Tuning a minibinder against a Nudix hydrolase domain

The target is a Nudix hydrolase domain-containing protein from Actinomycetes. Its sequence is: MRDGDGWTQCTLGHRHWGLFGAAGLLAVTVGRPYVLMQHRAPWSHGGDTWGVPGGARGSTETARVAAERETVEETALDVSRLTQVGEHVADHGTWSYTTIVATVPERLPVVPDRESVALLWVPADEVTSLPLLPAFAAAWPALQALLP

The starting design is a 73-residue minibinder: SRQEILEEMRRLFGDKEVTMVPAGGIAFLIIIYMVGGNQRKKIVSIEVEHLSDEEILRRFTRFAEALLESLRQ

The two are predicted to dock like this:
């Protein structure tokens, strides 16, 4: 079930996890915007930083499918409640990271997995106060522009 | 040049659907489109400091064409 698991090198010479790219989900509440943030476990890549749930895409998965699968596995979020409003692609040539941006009606219940220290619904204007995974921090201005 | 890239993207989508924003060695392509009467946005960011204008155009064109193809279905 992990045909996309593996390291690849992009045209910029950087190594990335995910033979077919990676995807994640930025879930945001309607109305007053809270976004679901994941505190990564210390032993993971970028440990003790915050980002969104996500991981490597499989060879037959769209970014949306991969993002939802990883989100269910890592947070138990009810992805049937999502309405997609946009997406961001960080393009590195032969590798990309796609963040699906989708609304939920409210701060739905979530349960962290073994790879997460914590999950929090964070006000969108407070996200930059967290110690963010560097790739997520670089993407945040575009992601914030995608929020309704 | 970035103007030539923007002009090509606007030819594909029209003026209101495409904006390109330079930001310190990163180019953002912003596409606004409708799905089932609802507005969606797609933003693609590319690190451009080491890329030719032709490569930037090629990558943005590829993303634009993929989006257009998905919308035609």
């Amino acid at each position: 079930m992990r045909d996309g698991d593996g390291w690849t090198q992009c045209t910029l010479g950087h190594r990335h996890w995910g033979l077919f790219g990676a995807a994640g989900l930025l879930a945001v509440t309607v109305g007053r915007p809270y976004v679901l943030m994941q505190h990564r476990a210390p032993w993971s890549h970028g440990g003790d930083t915050w980002g969104v749930p996500g991981g490597a895409r499989g060879s037959t998965e769209t970014a949306r499918v991969a993002a939802e699968r990883e989100t269910v596995e890592e947070t138990a979020l009810d992805v049937s409640r999502l309405t997609q409003v946009g997406e961001h692609v960080a393009d590195h040539g032969t590798w990309s990271y796609t963040t699906i941006v989708a609304t939920v009606p409210e701060r739905l219940p979530v349960v962290p997995d073994r790879e997460s220290v914590a999950l929090l619904w964070v006000p969108a204007d407070e996200v930059t106060s967290l110690p963010l995974l560097p790739a997520f921090a670089a993407a945040w201005p575009a992601l914030q522009a995608l929020l309704p | 040049s970035r103007q030539e890239i923007l002009e090509e993207m606007r030819r594909l989508f029209g003026d209101k659907e495409v904006t390109m924003v330079p930001a310190g060695g990163i180019a953002f392509l912003i596409i606004i489109y409708m799905v089932g009467g609802n507005q969606r946005k797609k933003i693609v960011s590319i690190e451009v400091e080491h890329l030719s204008d032709e490569e930037i155009l090629r990558r943005f064109t590829r993303f634009a064409e993929a989006l257009l193809e998905s919308l035609r279905q």

The site centres on a target strand running from Q84 to D91, along with the loop after it and a nearby helix carrying A142, A145 and L146. The binder lays its third strand alongside the target strand, joined by backbone hydrogen bonds, while its second helix reaches toward the target's V89 and D91. All structures and outcomes here are computed predictions, not measurements.

Each trial mutates the baseline, meaning the best design so far. Mutations always refer to the binder.

The first trial is S70->E, at a serine in the second helix with no lasting target contact. Swapping in glutamate is predicted to make a stronger binder. E70 forms no steady contact in this model either, so the contacts do not explain the gain. The mutation joins the baseline.

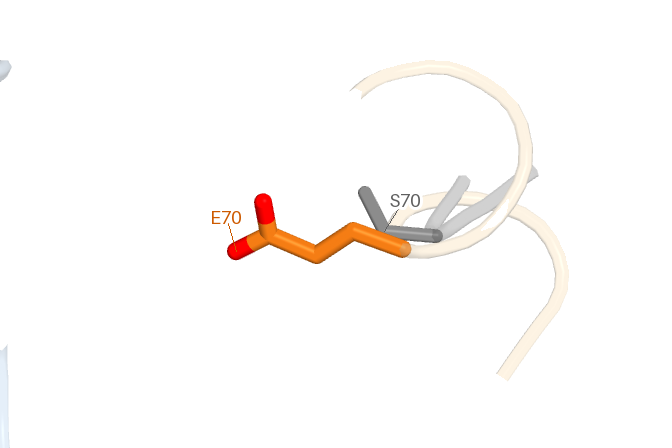
Binder mutation S70->E, with the old side chain in gray and the new in orange; target residues, otherwise blue, are too distant to appear. Each close-up shows one of several predicted models, with close polar atoms joined by dashes; the text counts only contacts that most of the models share.

Next is R59->Q, in the same helix, where the arginine makes a salt bridge with the target's D91. This yields a binder expected to grip less firmly. Glutamine only grazes target residues D91 and G93, and losing the charge pair probably leaves the aspartate poorly supported in this design. R59 stays.

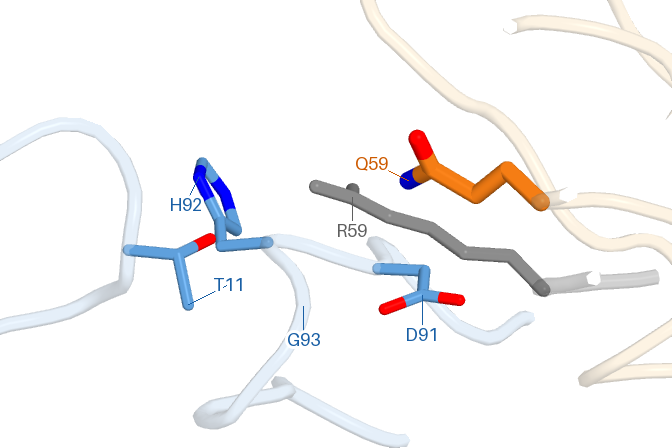
R59->Q beside the target's T11, D91, H92 and G93.

The third trial combines R40->H and I43->Y on the pairing strand. R40 rests against the target's Q84 and V85, near its like-charged R64. I43 pairs its backbone with target E87 and V89 and nestles against H88, A142 and L146. The prediction suggests much poorer binding, and the model cannot place the binder reliably. Tyrosine may be too bulky for the space isoleucine fills, but the mutations are not tested separately. Both are dropped.

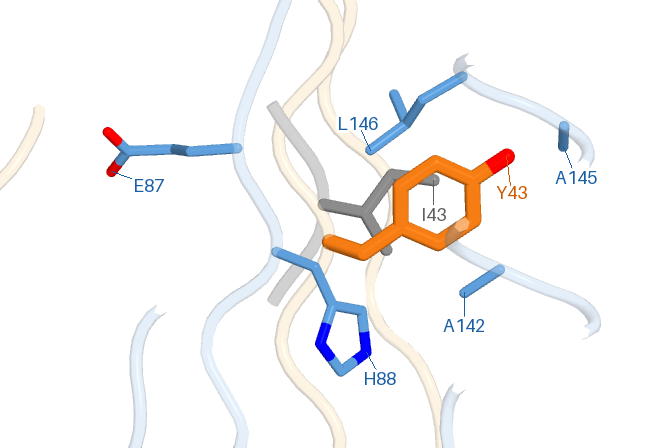
I43->Y among the target's E87, H88, A142, A145 and L146.

S45->F changes a strand serine that hydrogen bonds to the target's H88 while its backbone pairs with V89 and D91. In this binder, the mutation is a large setback for predicted binding. No trustworthy bound arrangement emerges, plausibly because a phenyl ring cannot fit here while the strands stay paired. The serine is kept.

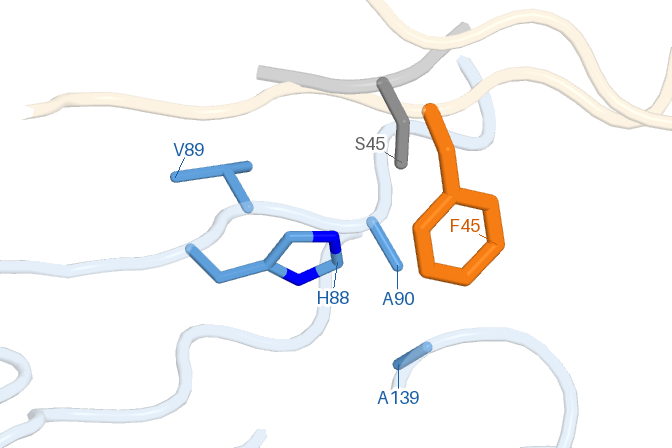
S45->F with the target's H88, V89, A90 and A139.

F63->N replaces a second-helix phenylalanine that leans on the target's V89. The binder ends up binding far better in the model. N63 hydrogen bonds to the target's D91, and its neighbours join in: binder R59 settles against D91 and bonds to its backbone, and binder R62 bonds to the backbone of target G93. Binder I46 loses its close contact with D91. A polar side chain seems to suit this acidic spot better than an aromatic ring, letting the helix engage the loop. N63 enters the baseline.

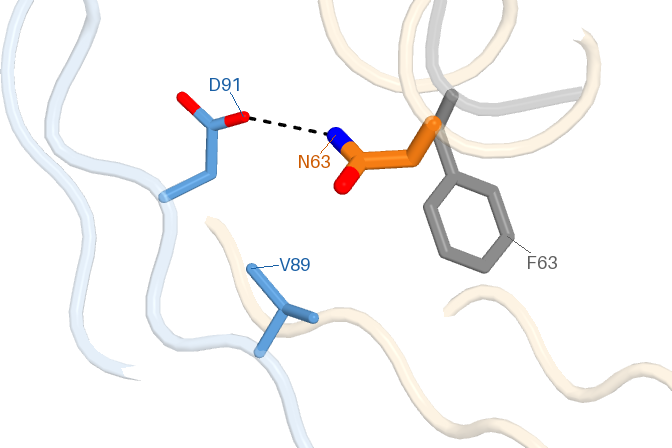
F63->N next to the target's V89 and D91.

L57->R alters a second-helix leucine that has no stable contact with the target. The swap leaves an about equally good binder by prediction. Arginine finds no target partner either, which may be why little changes. The baseline keeps leucine.

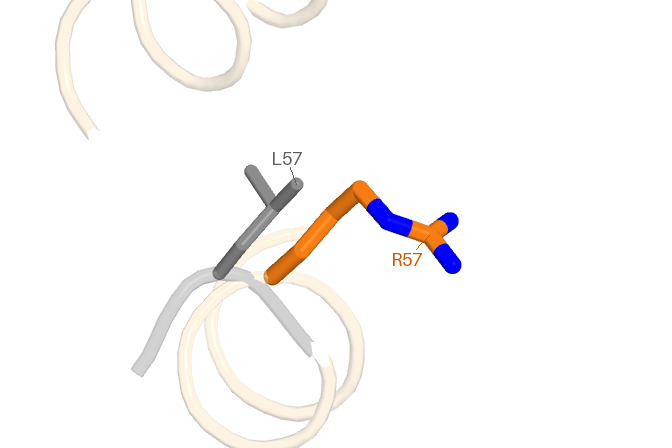
L57->R, with no target residue near enough to show.

S45->L returns to the serine that touches and hydrogen bonds to the target's H88. The resulting binder is modelled to hold less firmly than the baseline. Leucine preserves the backbone pairing and still lies against H88, but cannot hydrogen bond to it, and binder R59 loses its salt bridge to target D91. The extra bulk may nudge the interface out of position. The mutation is set aside.

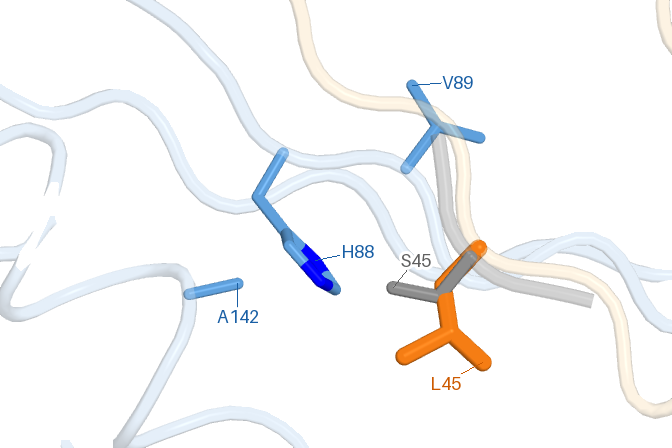
S45->L near the target's H88, V89 and A142.

S45->N puts a polar amide in place of that same serine beside target H88. The calculation points to poorer binding. Asparagine retains the hydrogen bond, the contact with H88 and the backbone pairing, so no missing interaction accounts for the drop. Taken with phenylalanine and leucine, it suggests that serine's small size matters. S45 remains.

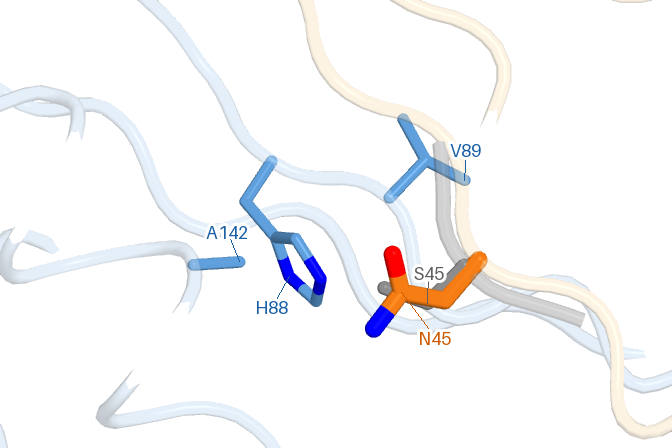
S45->N near the target's H88, V89 and A142.

The ninth trial pairs P22->E in the first strand with F28->Y in the second. P22 has no steady target contact, and F28 just brushes the target's A142. Together they are a predicted improvement for binding. Y28 sits more fully against A142, while E22 stays off the target. Closer packing could help, as could removing a proline, which fits poorly in most strands, but the credit cannot be divided. Both are carried forward.

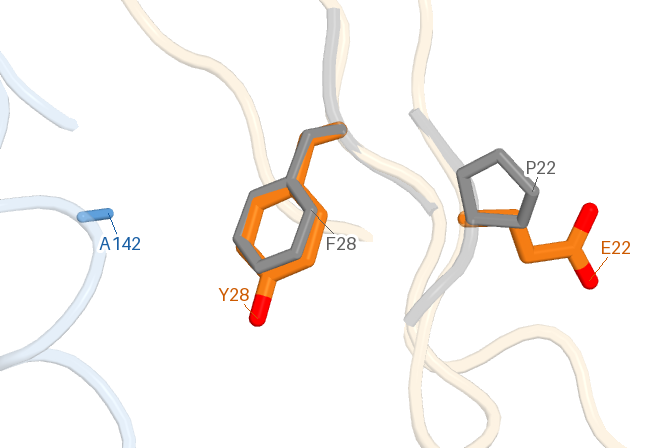
F28->Y and P22->E, shown with the target's A142.

F13->L, in the first helix, comes together with L57->R. Neither original residue makes lasting contact with the target. The binder ends up with better computed binding, though neither new residue engages the target. Since L57->R alone is neutral on an earlier baseline, F13->L or the combination is the likelier cause, perhaps acting through the binder's own fold. Both join the baseline.

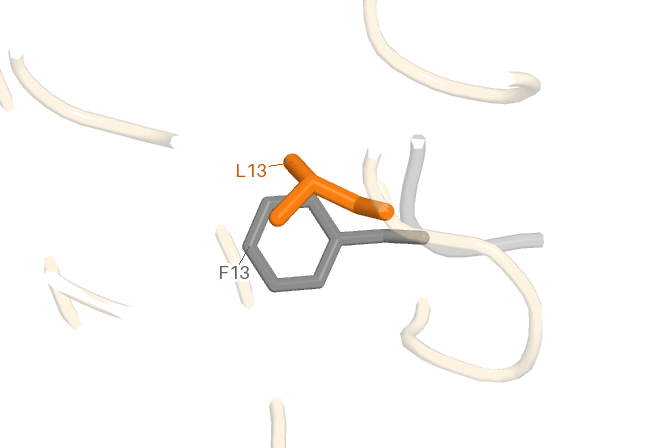
F13->L, with no target residue close enough to draw.

R62->I replaces a helix arginine that now forms a salt bridge with the target's D91 and a hydrogen bond to the backbone of G93. With isoleucine swapped in, predicted binding is about as strong as before. I62 gives up both interactions, so they appear dispensable, possibly because binder residues R59 and N63 already attend to D91. The baseline is unchanged.

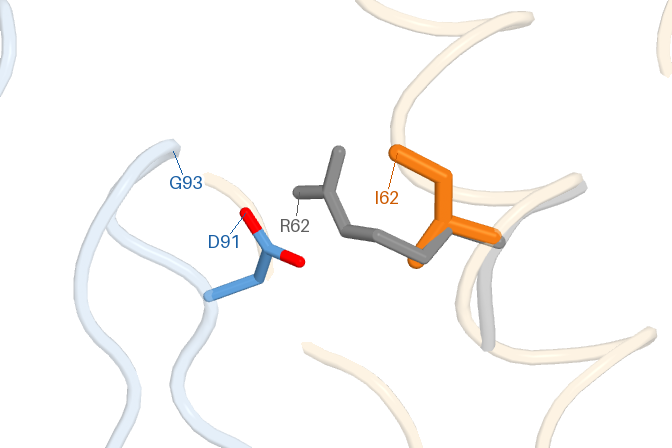
R62->I beside the target's D91 and G93.

N63->R exchanges the asparagine hydrogen bonded to target D91 for a long, positive side chain. This gives a binder expected to grip about as firmly. R63 forms a salt bridge with D91, lies against the target's V89 and hydrogen bonds to its S96. The cost of ordering a flexible arginine may offset these added contacts. N63 is retained.

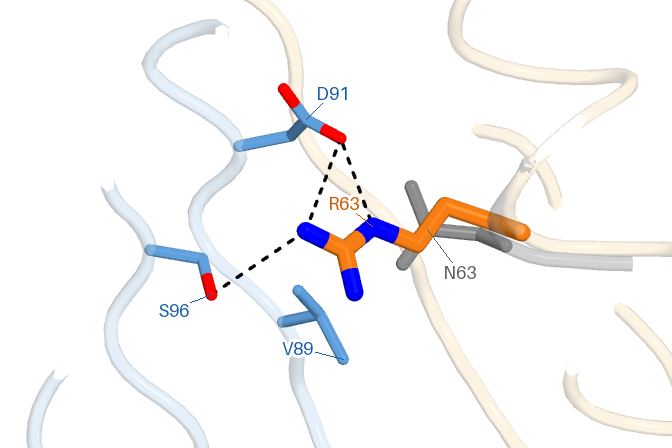
N63->R with the target's V89, D91 and S96.

K42->F and R62->K are tried together. On the pairing strand, K42 lies along the target's E87 and forms a salt bridge with it, while R62 holds target D91 and G93. Modelling suggests essentially unchanged binding. K62 reproduces the arginine's interactions. F42 trades the salt bridge for packing across target E87 and V89, and binder V44 loses its contact with V89, so gains and losses may cancel. Neither mutation is kept.

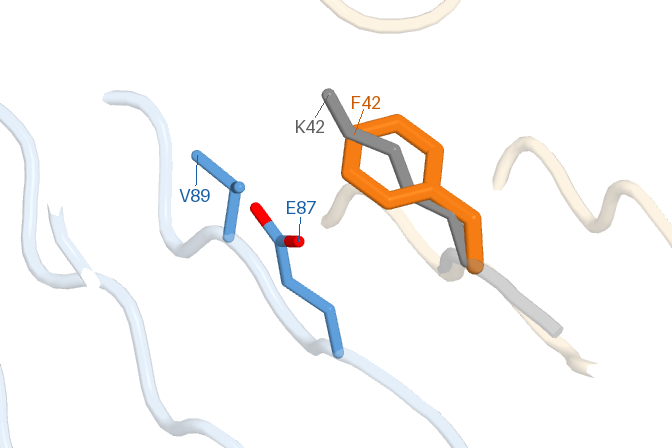
K42->F alongside the target's E87 and V89.

The next trial joins R40->E with S45->L. R40 touches the target's Q84 and V85 near its positive R64, and S45 hydrogen bonds to its H88. The pair is a major setback for computed binding. E40 still touches Q84 and V85 but gains no salt bridge to R64. L45 loses the hydrogen bond to H88, and binder K41 loses one to the backbone of target A145. The drop exceeds that for S45->L alone, hinting that glutamate adds harm, although the baselines differ. Both are discarded.

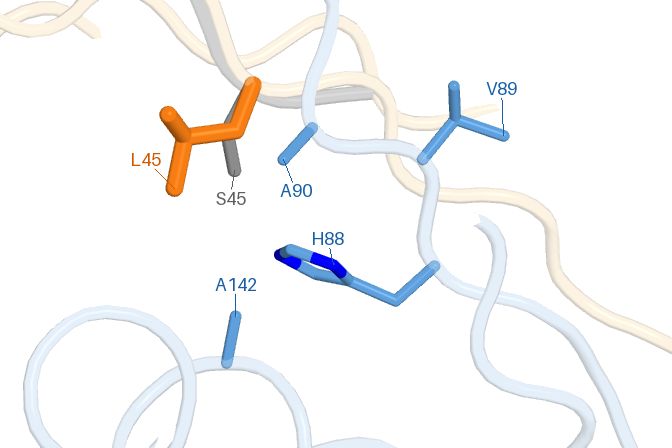
S45->L among the target's H88, V89, A90 and A142.

R59->M revisits the helix arginine, which now lies against target D91 and G93, pairing with the aspartate's charge and bonding to its backbone. The binder ends up binding about as well in the model, with methionine simply resting against D91. This contrasts with R59->Q. Methionine may pack better than glutamine, or the charge may matter less now that binder R62 and N63 also reach D91. The baseline keeps R59.

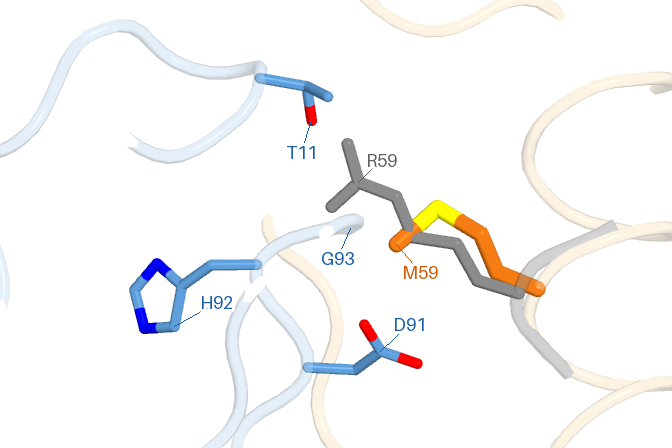
R59->M beside the target's T11, D91, H92 and G93.

R40->Y and K41->M change neighbours on the pairing strand. R40 contacts the target's Q84 and V85. K41 pairs its backbone with target V85 and E87, touches L146 and hydrogen bonds to the backbone of A145. Swapping in both leaves a binder of similar predicted strength. The packing and strand pairing survive, while the A145 bond and the like-charge approach to target R64 disappear. Shape may count for more than positive charge here. Neither is adopted.

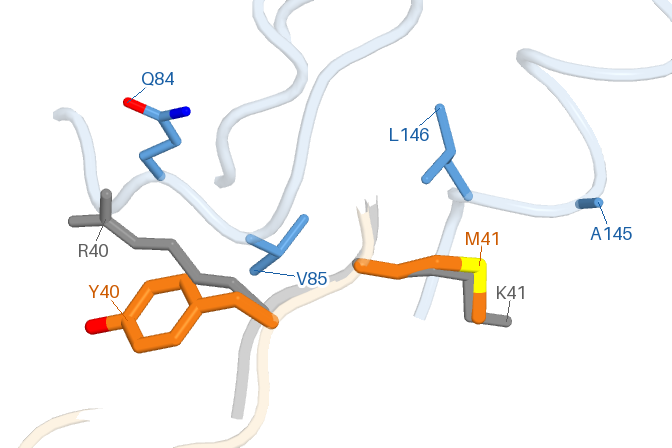
K41->M and R40->Y with the target's Q84, V85, A145 and L146.

Q3->E and I46->L involve a first-helix glutamine with no steady target contact and a strand isoleucine that only skims target D91. They yield a binder modelled to hold about as firmly as the baseline. E3 stays off the target. L46 makes fuller contact with D91, but binder R59 loses its bond to that residue's backbone, possibly an even trade. The baseline stands.

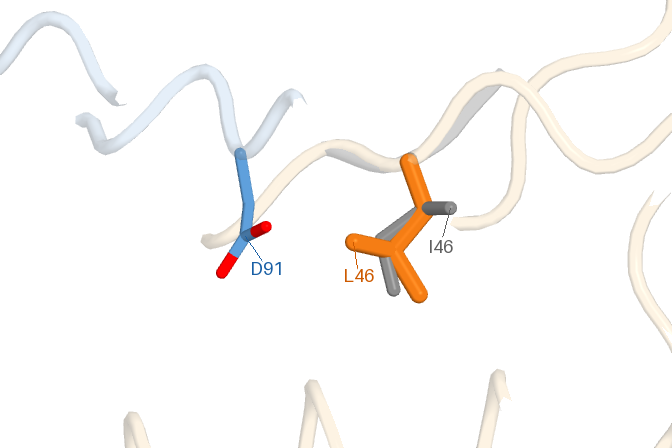
I46->L next to the target's D91.

N63->Q lengthens the amide side chain that hydrogen bonds to target D91. The prediction suggests little change in binding. Glutamine keeps that bond, although binder R59 loses its salt bridge to D91. As with arginine, a polar partner for the aspartate seems to matter more than exact length. N63 stays.

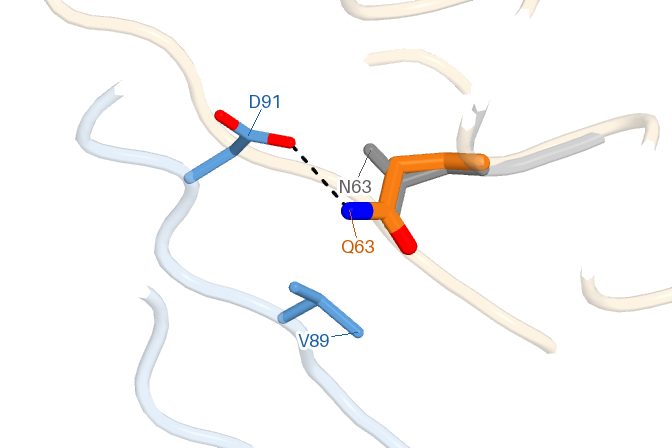
N63->Q next to the target's V89 and D91.

The best design overall carries F13->L, P22->E, F28->Y, L57->R, F63->N and S70->E. It is predicted to bind far better than the start, with a confidently modelled interface. Its sequence is: SRQEILEEMRRLLGDKEVTMVEAGGIAYLIIIYMVGGNQRKKIVSIEVEHLSDEEIRRRFTRNAEALLEELRQ

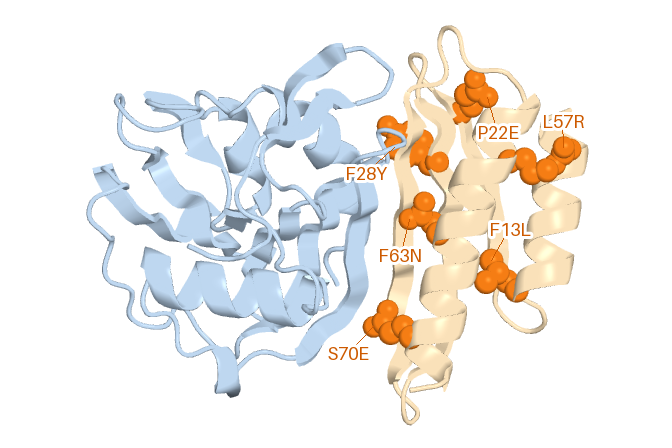
The final complex, with the target in pale blue, the binder in pale orange and side chains that differ from the start as orange spheres.

The predictions favor a binder whose residues 41, 43 and 45 pair their backbones with the target strand from V85 to D91. Position 45 does best as a small serine bonded to target H88, and every larger replacement tried fares worse. Isoleucine at 43 fills the space by target H88, A142 and L146 and is safest left alone. Positions 40 to 42 can accept some large, uncharged side chains, though histidine or glutamate at 40 and tyrosine at 43 deserve caution, since each appears only in a double mutant with much weaker predicted binding.

Around the target's D91, the models favor a hydrogen bond donor at binder position 63, with asparagine, glutamine and arginine about equal and phenylalanine the one to avoid. With N63 present, either R59 or R62 can give way to the nonpolar residue tried there, whereas glutamine at 59 hurts in the design that still has F63. Beyond this core, the predictions favor E70, Y28 together with E22, and L13 together with R57, so positions with little or no target contact also merit attention.